# Substitutions in a minibinder against a bacterial ubiquitin-like domain-containing protein

A surface that mixes charged side chains, hydrophobic groups and exposed backbone poses a chemical problem: a binder must cover the nonpolar parts while replacing the water it strips from the polar ones. The target here, a bacterial ubiquitin-like domain-containing protein, presented such a surface across its strands and loops. All structures and binding outcomes were computed, and no binder was made or assayed.

Target sequence: MTAPFVTNLRSGSDRPIQVGNGDGQVLRMRAQVASMWDAIRIDASPEATVREVKLAALERLVPDSFPPDQYAVKLRGFEVLDENSTVTDAGAVDGSIFLILDRRRRPTR

Starting binder sequence: GVYELNEVVIDFFYDEISAKQLLKKTKKLKKKYGKDKKLKRMMNKFIDVLEKGKSHYVPDLRFEMKQEFN

Computed backbone of the complex, before any changes:
Amino acid sequence: MTAPFVTNLRSGSDRPIQVGNGDGQVLRMRAQVASMWDAIRIDASPEATVREVKLAALERLVPDSFPPDQYAVKLRGFEVLDENSTVTDAGAVDGSIFLILDRRRRPTR
Amino acid sequence: GVYELNEVVIDFFYDEISAKQLLKKTKKLKKKYGKDKKLKRMMNKFIDVLEKGKSHYVPDLRFEMKQEFN
């Protein structure tokens, strides 16, 4: 369990972003972009897709982001290859943190 | 300080260094910044997680670090 965000300014970064249907269970998650200092909280339905979470996080954290396909998403140290899978099918649980990485920074060859 | 640790953690996120290398570098930073009690507590959390082979918790600790150091 992470400490609550202690900055008391009510900016967009303080409020959890809602992803998916609001009528059922909510997984209280976090997202951060690896190269950025900032991070956000996400309230997602279990049927929300990893891609939906990625897009919401990028919109908030990187307002001038490159196309979404230039970013990878990791969960528990492994890249989520099928971003159309639901967050739960990808292995997310309440309290999970998604790590979003700019693929262009990675040495490839 | 904290920005130096953050840079090493970012290298780990991009697989540029291993968990073992992250541990080694964090221990070096702990010696370099040994008088900074707040940073030392944070580095101890990273060291503990890494020594236990639980590097999949590093993103959680980085999130905590952001909240502690703004």

The 70-residue minibinder met the target mainly through its first and fourth helices. Each candidate carried one substitution in the binder and was compared with the current lead, initially the starting design.

## Aspartate 60 to glutamate

Asp60, in the binder's fourth helix, formed a salt bridge with target Arg30. With glutamate there, the modelled interaction got much weaker. Glu60 kept the bridge and reached target Ile97, while binder His56 gained a hydrogen bond to target Arg76. These contacts did not explain the loss.

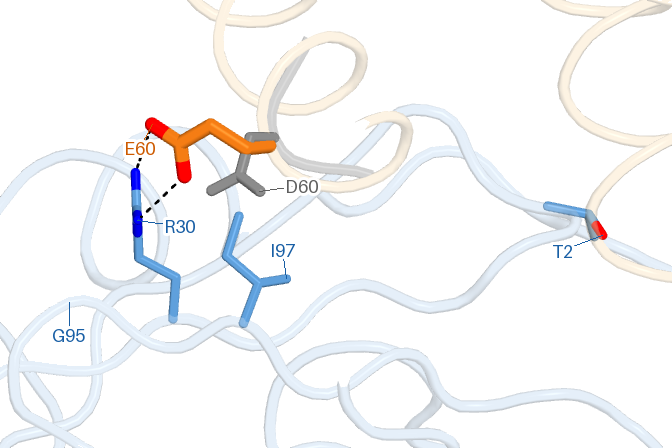
Aspartate 60 (gray) to glutamate (orange), with target residues including Arg30 and Ile97 in blue. Throughout, dashed lines are the polar contacts of just the one model drawn; the text follows the consensus of the predictions, so the two can differ.

## Tyrosine 14 to leucine

In the first helix, Tyr14 lay against target Ala34, Leu101, Arg105 and Arg106, and formed hydrogen bonds with Arg106 and the Asp102 backbone. The leucine candidate was expected to be a far weaker binder. It could not be placed reliably on the target, perhaps because leucine lacks both the broad ring and the hydroxyl.

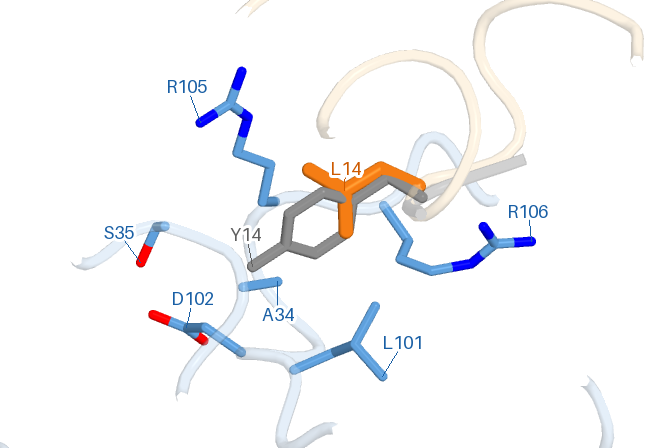
Tyrosine 14 to leucine, superimposed on the earlier pose beside target Ala34, Leu101, Asp102 and Arg105.

## Phenylalanine 13 to isoleucine

Neighbouring Phe13 contacted target Ala34 and Leu99 and made a backbone hydrogen bond to target Lys74. Isoleucine greatly weakened the modelled interaction and left the binding geometry uncertain. A side chain branched near the backbone, and less suited to a helix, may have been a poor replacement for the flat ring.

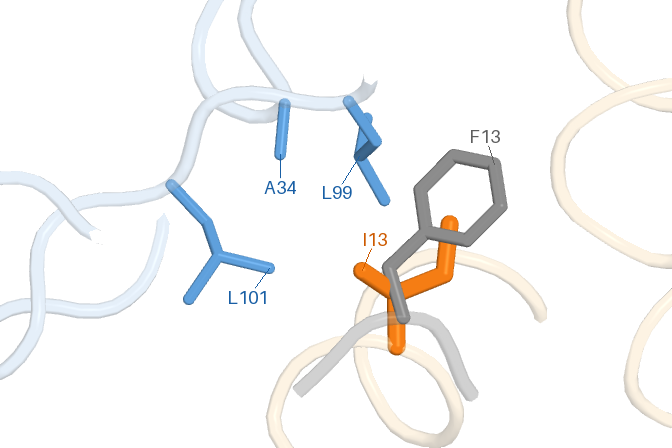
Phenylalanine 13 to isoleucine, near target Ala34, Leu99 and Leu101.

## Aspartate 15 to glutamine

Asp15, in the loop after the first helix, formed a salt bridge with target Lys74. A much weaker binder was expected with glutamine. Gln15 only grazed the lysine, suggesting that a neutral amide could not replace the attraction between opposite charges.

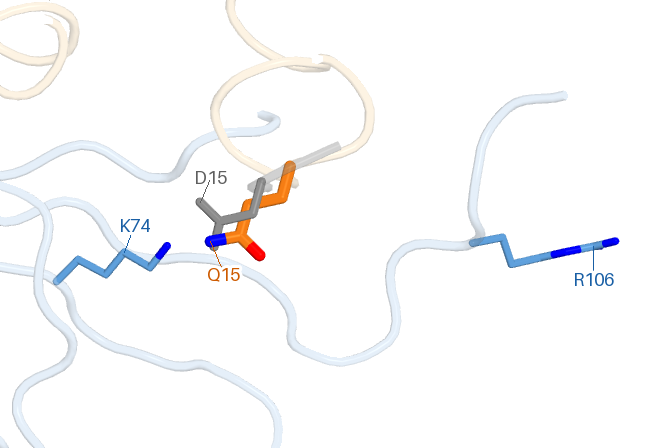
Aspartate 15 to glutamine, with target Lys74 and Arg106.

## Aspartate 11 to leucine

Asp11 linked the first helix to target Arg105 through a salt bridge. When it became leucine, the modelled interaction got weaker. Binder Leu11 and Tyr14 both reached target Pro107, and binder His56 hydrogen-bonded to target Arg76, but binder Phe63 lost contact with target Arg41. The added packing apparently did not repay the missing charge pair.

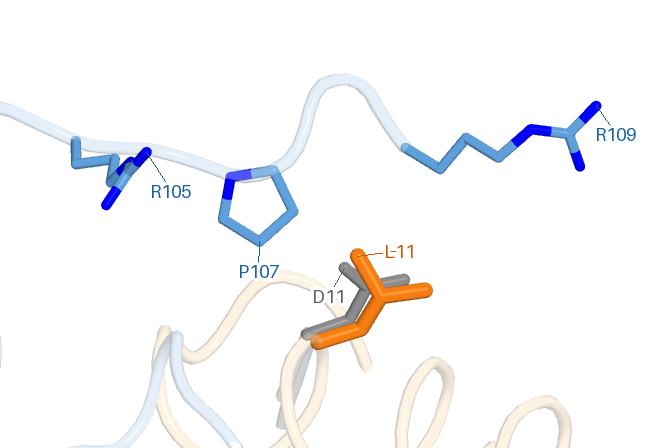
Aspartate 11 to leucine, beside target Arg105, Pro107 and Arg109.

## Arginine 62 to methionine

From the fourth helix, Arg62 hydrogen-bonded to target Gln32 and to the backbone of target Val33, Ala34 and Met36. Methionine was expected to give a far weaker binder. Met62 merely brushed target Gln32 and Ala34, and the binder shifted, losing some aromatic packing. Binder Lys66 took over part of the backbone bonding, which seemingly could not make up for the missing guanidinium group.

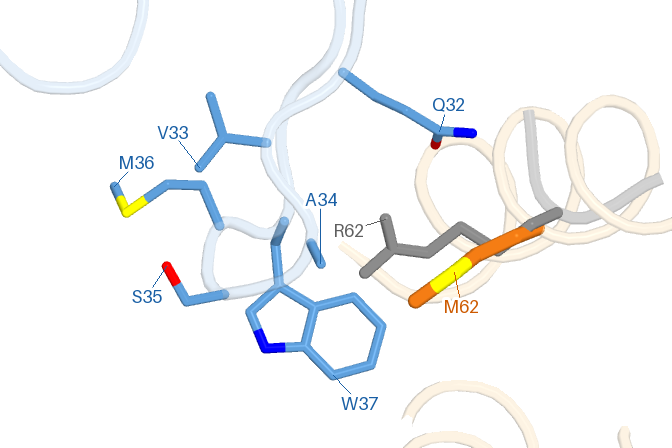
Arginine 62 to methionine, along target Gln32 through Trp37.

## Asparagine 6 to leucine

Asn6, in the first helix, rested against target Trp37. The modelled interaction became much weaker with leucine, and no dependable pose emerged. Although leucine often packs well on tryptophan, this position may have needed the polarity or flat shape of an amide.

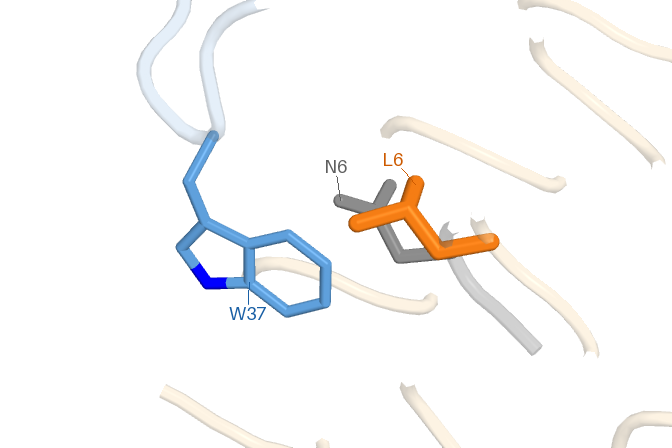
Asparagine 6 to leucine, next to target Trp37.

## Asparagine 6 to serine

Serine next replaced the same asparagine beside target Trp37. This candidate was also expected to be a much weaker binder. Ser6 still touched the tryptophan; binder His56 gained a hydrogen bond to target Arg76, and binder Phe63 lost contact with target Ile97. Polarity alone seemed insufficient, though the contacts offered no clear cause.

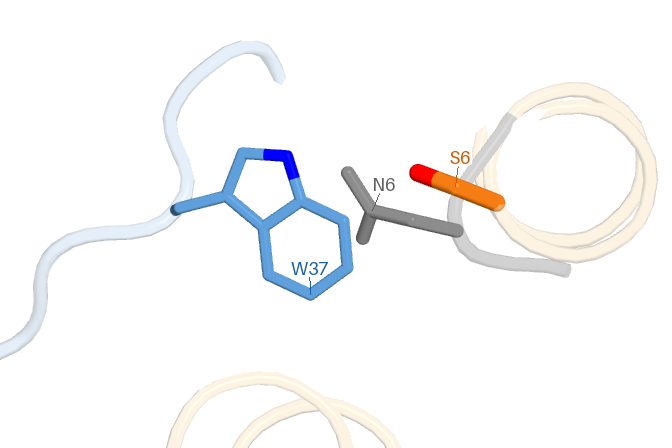
Asparagine 6 to serine, next to target Trp37.

## Arginine 62 to leucine

Leucine took the place of Arg62, which bonded to target Gln32 and the adjoining backbone. The modelled interaction weakened sharply. No trustworthy placement was found, plausibly because a hydrocarbon side chain offers no hydrogen-bond donors to backbone carbonyls.

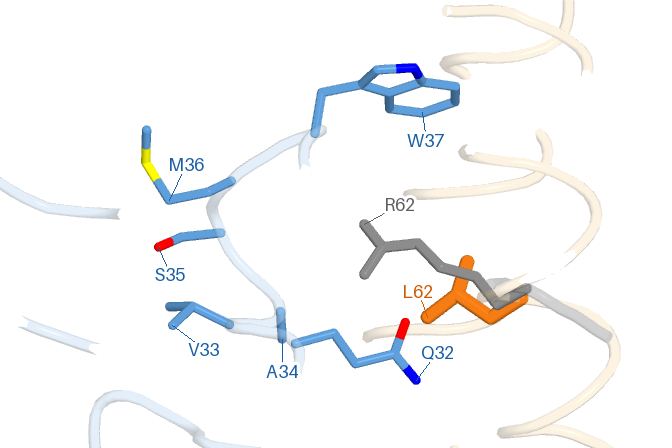
Arginine 62 to leucine, along target Gln32 through Trp37.

## Aspartate 15 to tyrosine

This candidate exchanged Asp15, the salt-bridge partner of target Lys74, for tyrosine. It was expected to be a far weaker binder. Tyr15 hydrogen-bonded to the lysine, but the bridge from binder Asp11 to target Arg105 disappeared as well. Together with the glutamine result, this suggested that the position favored a compact, negatively charged residue.

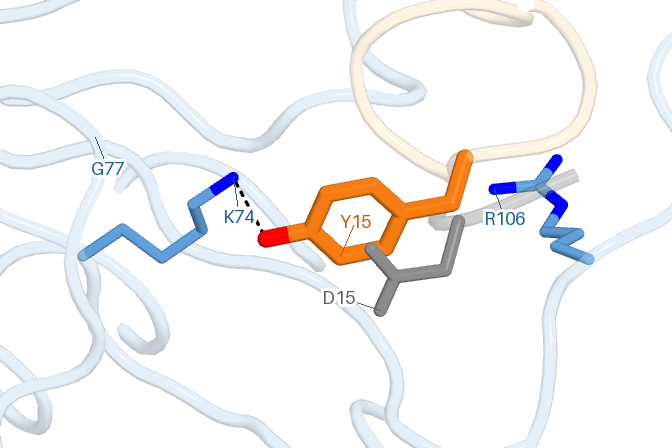
Aspartate 15 to tyrosine, with target Lys74, Gly77 and Arg106.

## Aspartate 60 to tryptophan

Tryptophan was introduced where Asp60 paired with target Arg30. The result was a much weaker modelled interaction. Trp60 lay against the arginine without a salt bridge. Since glutamate had kept the charge and also fared poorly, the small size of aspartate probably mattered too.

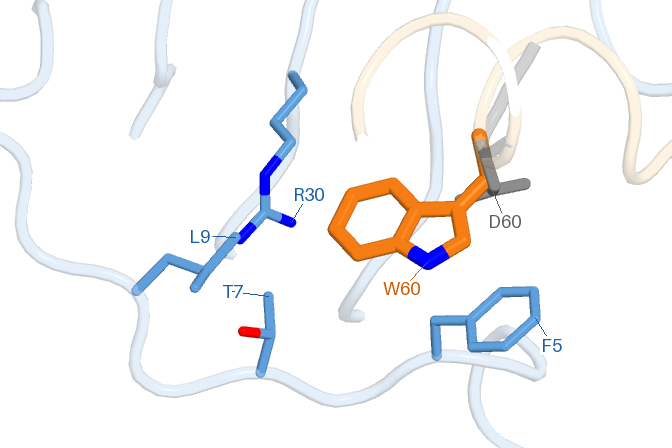
Aspartate 60 to tryptophan, with the earlier binder superimposed on the new pose near target Phe5, Thr7, Leu9 and Arg30.

## Arginine 62 to valine

Arg62, which reached target Gln32 and the nearby backbone, was shortened to valine. A much weaker binder was expected. Val62 scarcely met Gln32, and binder Phe13 and Tyr14 lost contact with target Ala34. Binder Lys66 picked up hydrogen bonds to target Gln32 and the Met36 backbone, but again appeared an inadequate stand-in for arginine.

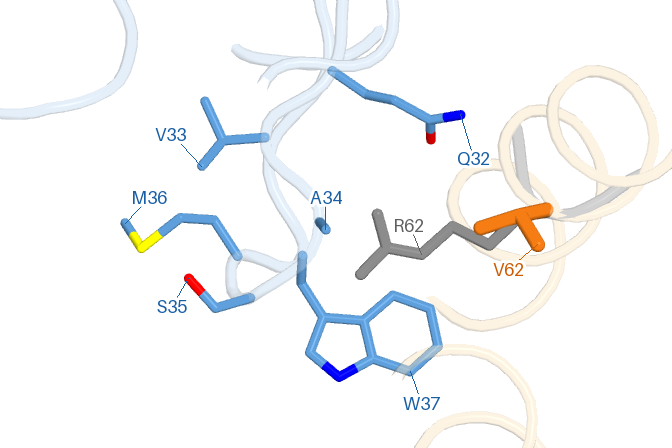
Arginine 62 to valine, along target Gln32 through Trp37.

## Glutamate 16 to isoleucine

Glu16, in a binder loop, made only glancing contact with target Arg105. Isoleucine left the modelled interaction essentially unchanged, and the starting design remained the current lead. Ile16 settled against target Arg106, to which binder Glu7 gained a backbone hydrogen bond, while binder Asp11 lost its bridge to target Arg105. The gains and the loss may have cancelled.

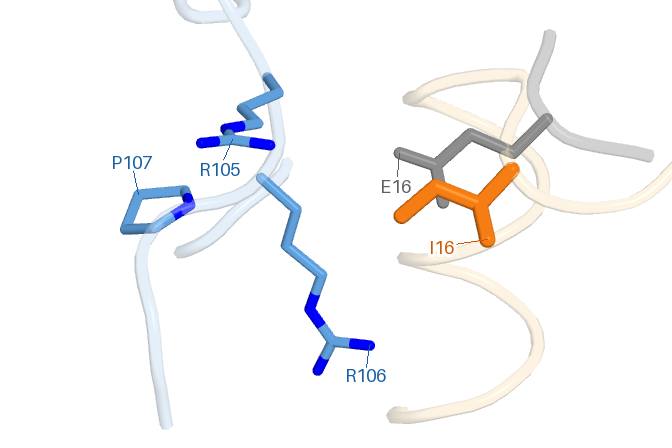
Glutamate 16 to isoleucine, near target Arg105, Arg106 and Pro107.

## Lysine 66 to leucine

In the fourth helix, Lys66 lay across target Trp37 and Asp38, forming a salt bridge with the latter. The leucine candidate was expected to be a stronger binder and became the current lead.

Leu66 kept both packing contacts without the bridge. Binder His56 gained a hydrogen bond to target Arg76, and binder Arg62 replaced Phe13 and Tyr14 in packing against target Ala34, while binder Met65 lost contact with target Trp37. Leucine may have covered the indole ring at a lower cost in desolvation and flexibility than lysine.

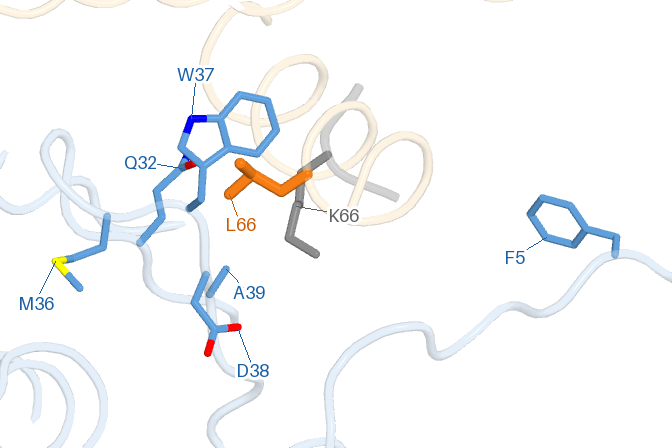
Lysine 66 to leucine, among target residues including Met36, Trp37, Asp38 and Ala39.

## Arginine 62 to histidine

In the current lead, Arg62 touched target Ala34 and retained its hydrogen bonds to Gln32 and the target backbone. Histidine made the modelled interaction far weaker. His62 kept only the bond to Gln32, and binder His56 and Pro59 lost their hydrogen bonds to the target, although some packing was gained elsewhere. Histidine can donate a hydrogen bond but probably lacked the reach to engage the backbone.

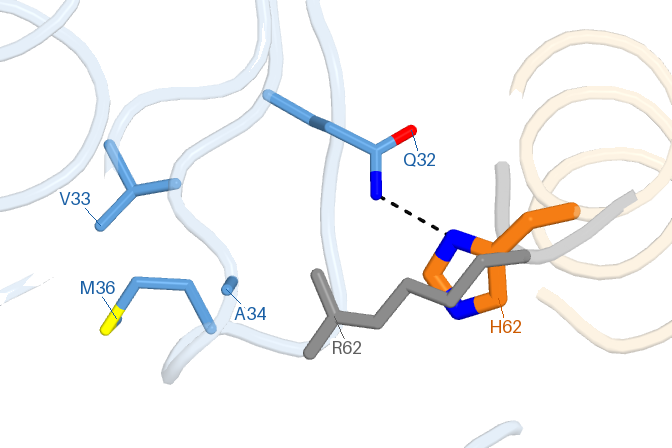
Arginine 62 to histidine, with target Gln32, Val33, Ala34 and Met36.

## Aspartate 60 to glutamate alongside Leu66

Asp60, still paired with target Arg30, was changed to glutamate in the binder carrying Leu66. This candidate was expected to be a weaker binder than the current lead. Glu60 preserved the bridge and added packing against the arginine, so the contacts again gave no explanation. The longer chain may have been costlier to hold in place.

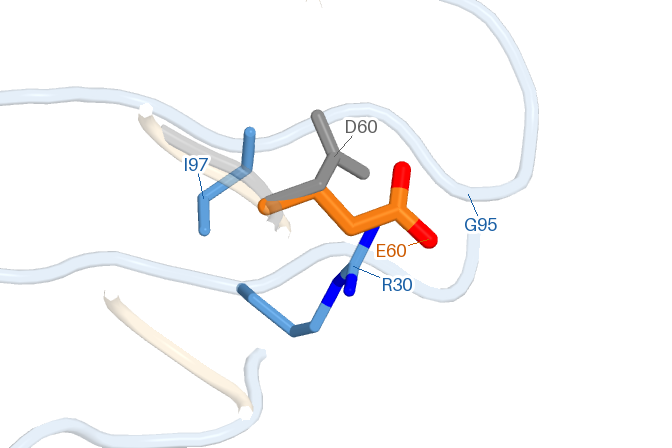
Aspartate 60 to glutamate, beside target Arg30, Gly95 and Ile97.

## Proline 59 to histidine

Pro59, in the fourth helix, made a backbone hydrogen bond to target Gln32. With histidine, the modelled interaction got much weaker. His59 retained that bond and reached target Leu99, while binder Glu16 lost its packing against target Arg105. Proline's compact, rigid ring may have helped to seat the helix, an effect the contacts would not reveal.

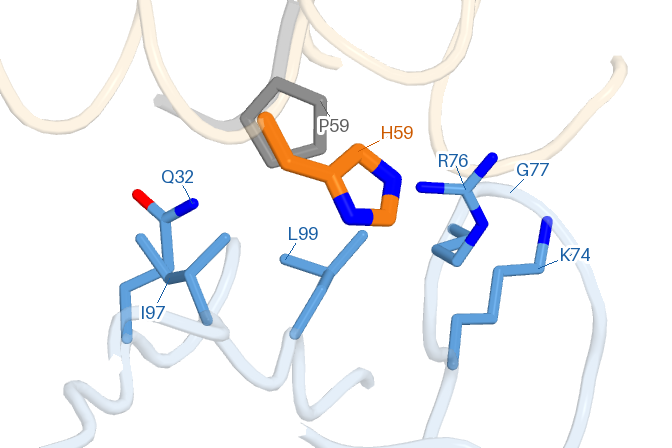
Proline 59 to histidine, near target residues including Gln32, Ile97 and Leu99.

## Asparagine 70 to arginine

The binder's terminal Asn70 only skimmed target Arg10 and Trp37 in the current lead. Arginine made the modelled interaction stronger, and the substitution was kept.

Arg70 itself hardly touched Trp37. The gains appeared in the first helix, where binder Asn6 hydrogen-bonded to target Thr108. Target Arg105 gained a salt bridge with binder Glu7 and packing with binder Ile10, while losing packing with binder Glu16. The benefit therefore seemed indirect, and its route was unclear.

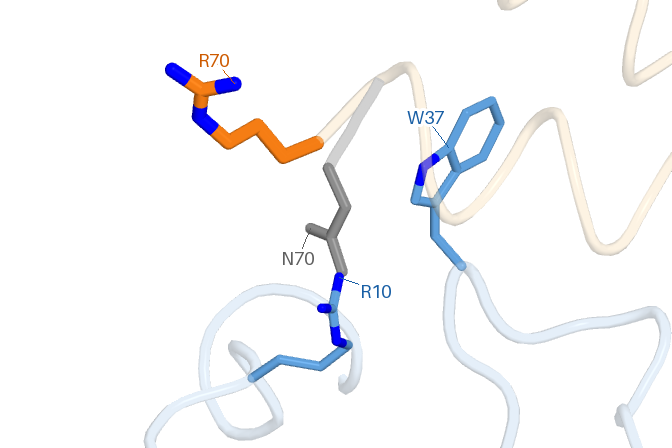
Asparagine 70 to arginine, with target Arg10 and Trp37.

## The design carrying Leu66 and Arg70

The best design combined lysine 66 to leucine with asparagine 70 to arginine. It was expected to be a much stronger binder than the starting design, and its interface was predicted with confidence.

Final binder sequence: GVYELNEVVIDFFYDEISAKQLLKKTKKLKKKYGKDKKLKRMMNKFIDVLEKGKSHYVPDLRFEMLQEFR

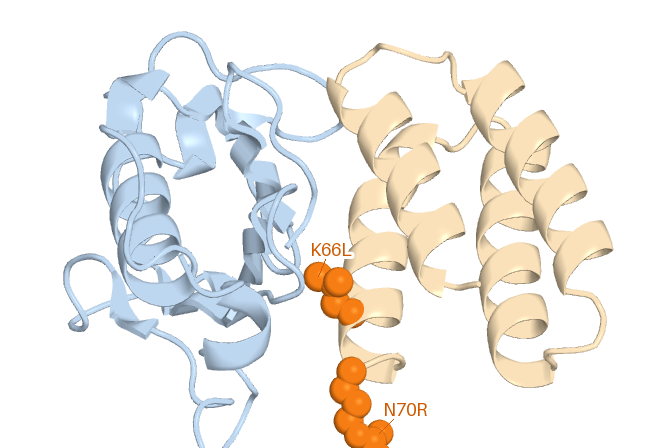
The final complex, with the target in pale blue, the binder in pale orange, and the Leu66 and Arg70 side chains as orange spheres.

## What the predictions favored

The predictions favored arginine at binder position 62, where a long side chain with several donors could engage target Gln32 and the backbone of Val33, Ala34 and Met36. They also favored aspartates at binder positions 11, 15 and 60, facing target Arg105, Lys74 and Arg30 respectively, and the aromatic rings of binder Phe13 and Tyr14 over target Leu99 and Leu101. Binder Asn6 and Pro59 were preferred to their replacements. Binder Phe63 packed broadly against the target but was never varied.

Beside target Trp37, leucine suited binder position 66 better than lysine, so not every salt bridge was worth keeping. Arginine was preferred to asparagine at position 70 despite making little direct contact.

The predictions argued against nonpolar or shorter residues at position 62, neutral replacements for those aspartates, larger residues at position 60, and aliphatic replacements for the rings at positions 13 and 14. New contacts alone were a poor guide, since several candidates gained them while the modelled interaction got weaker.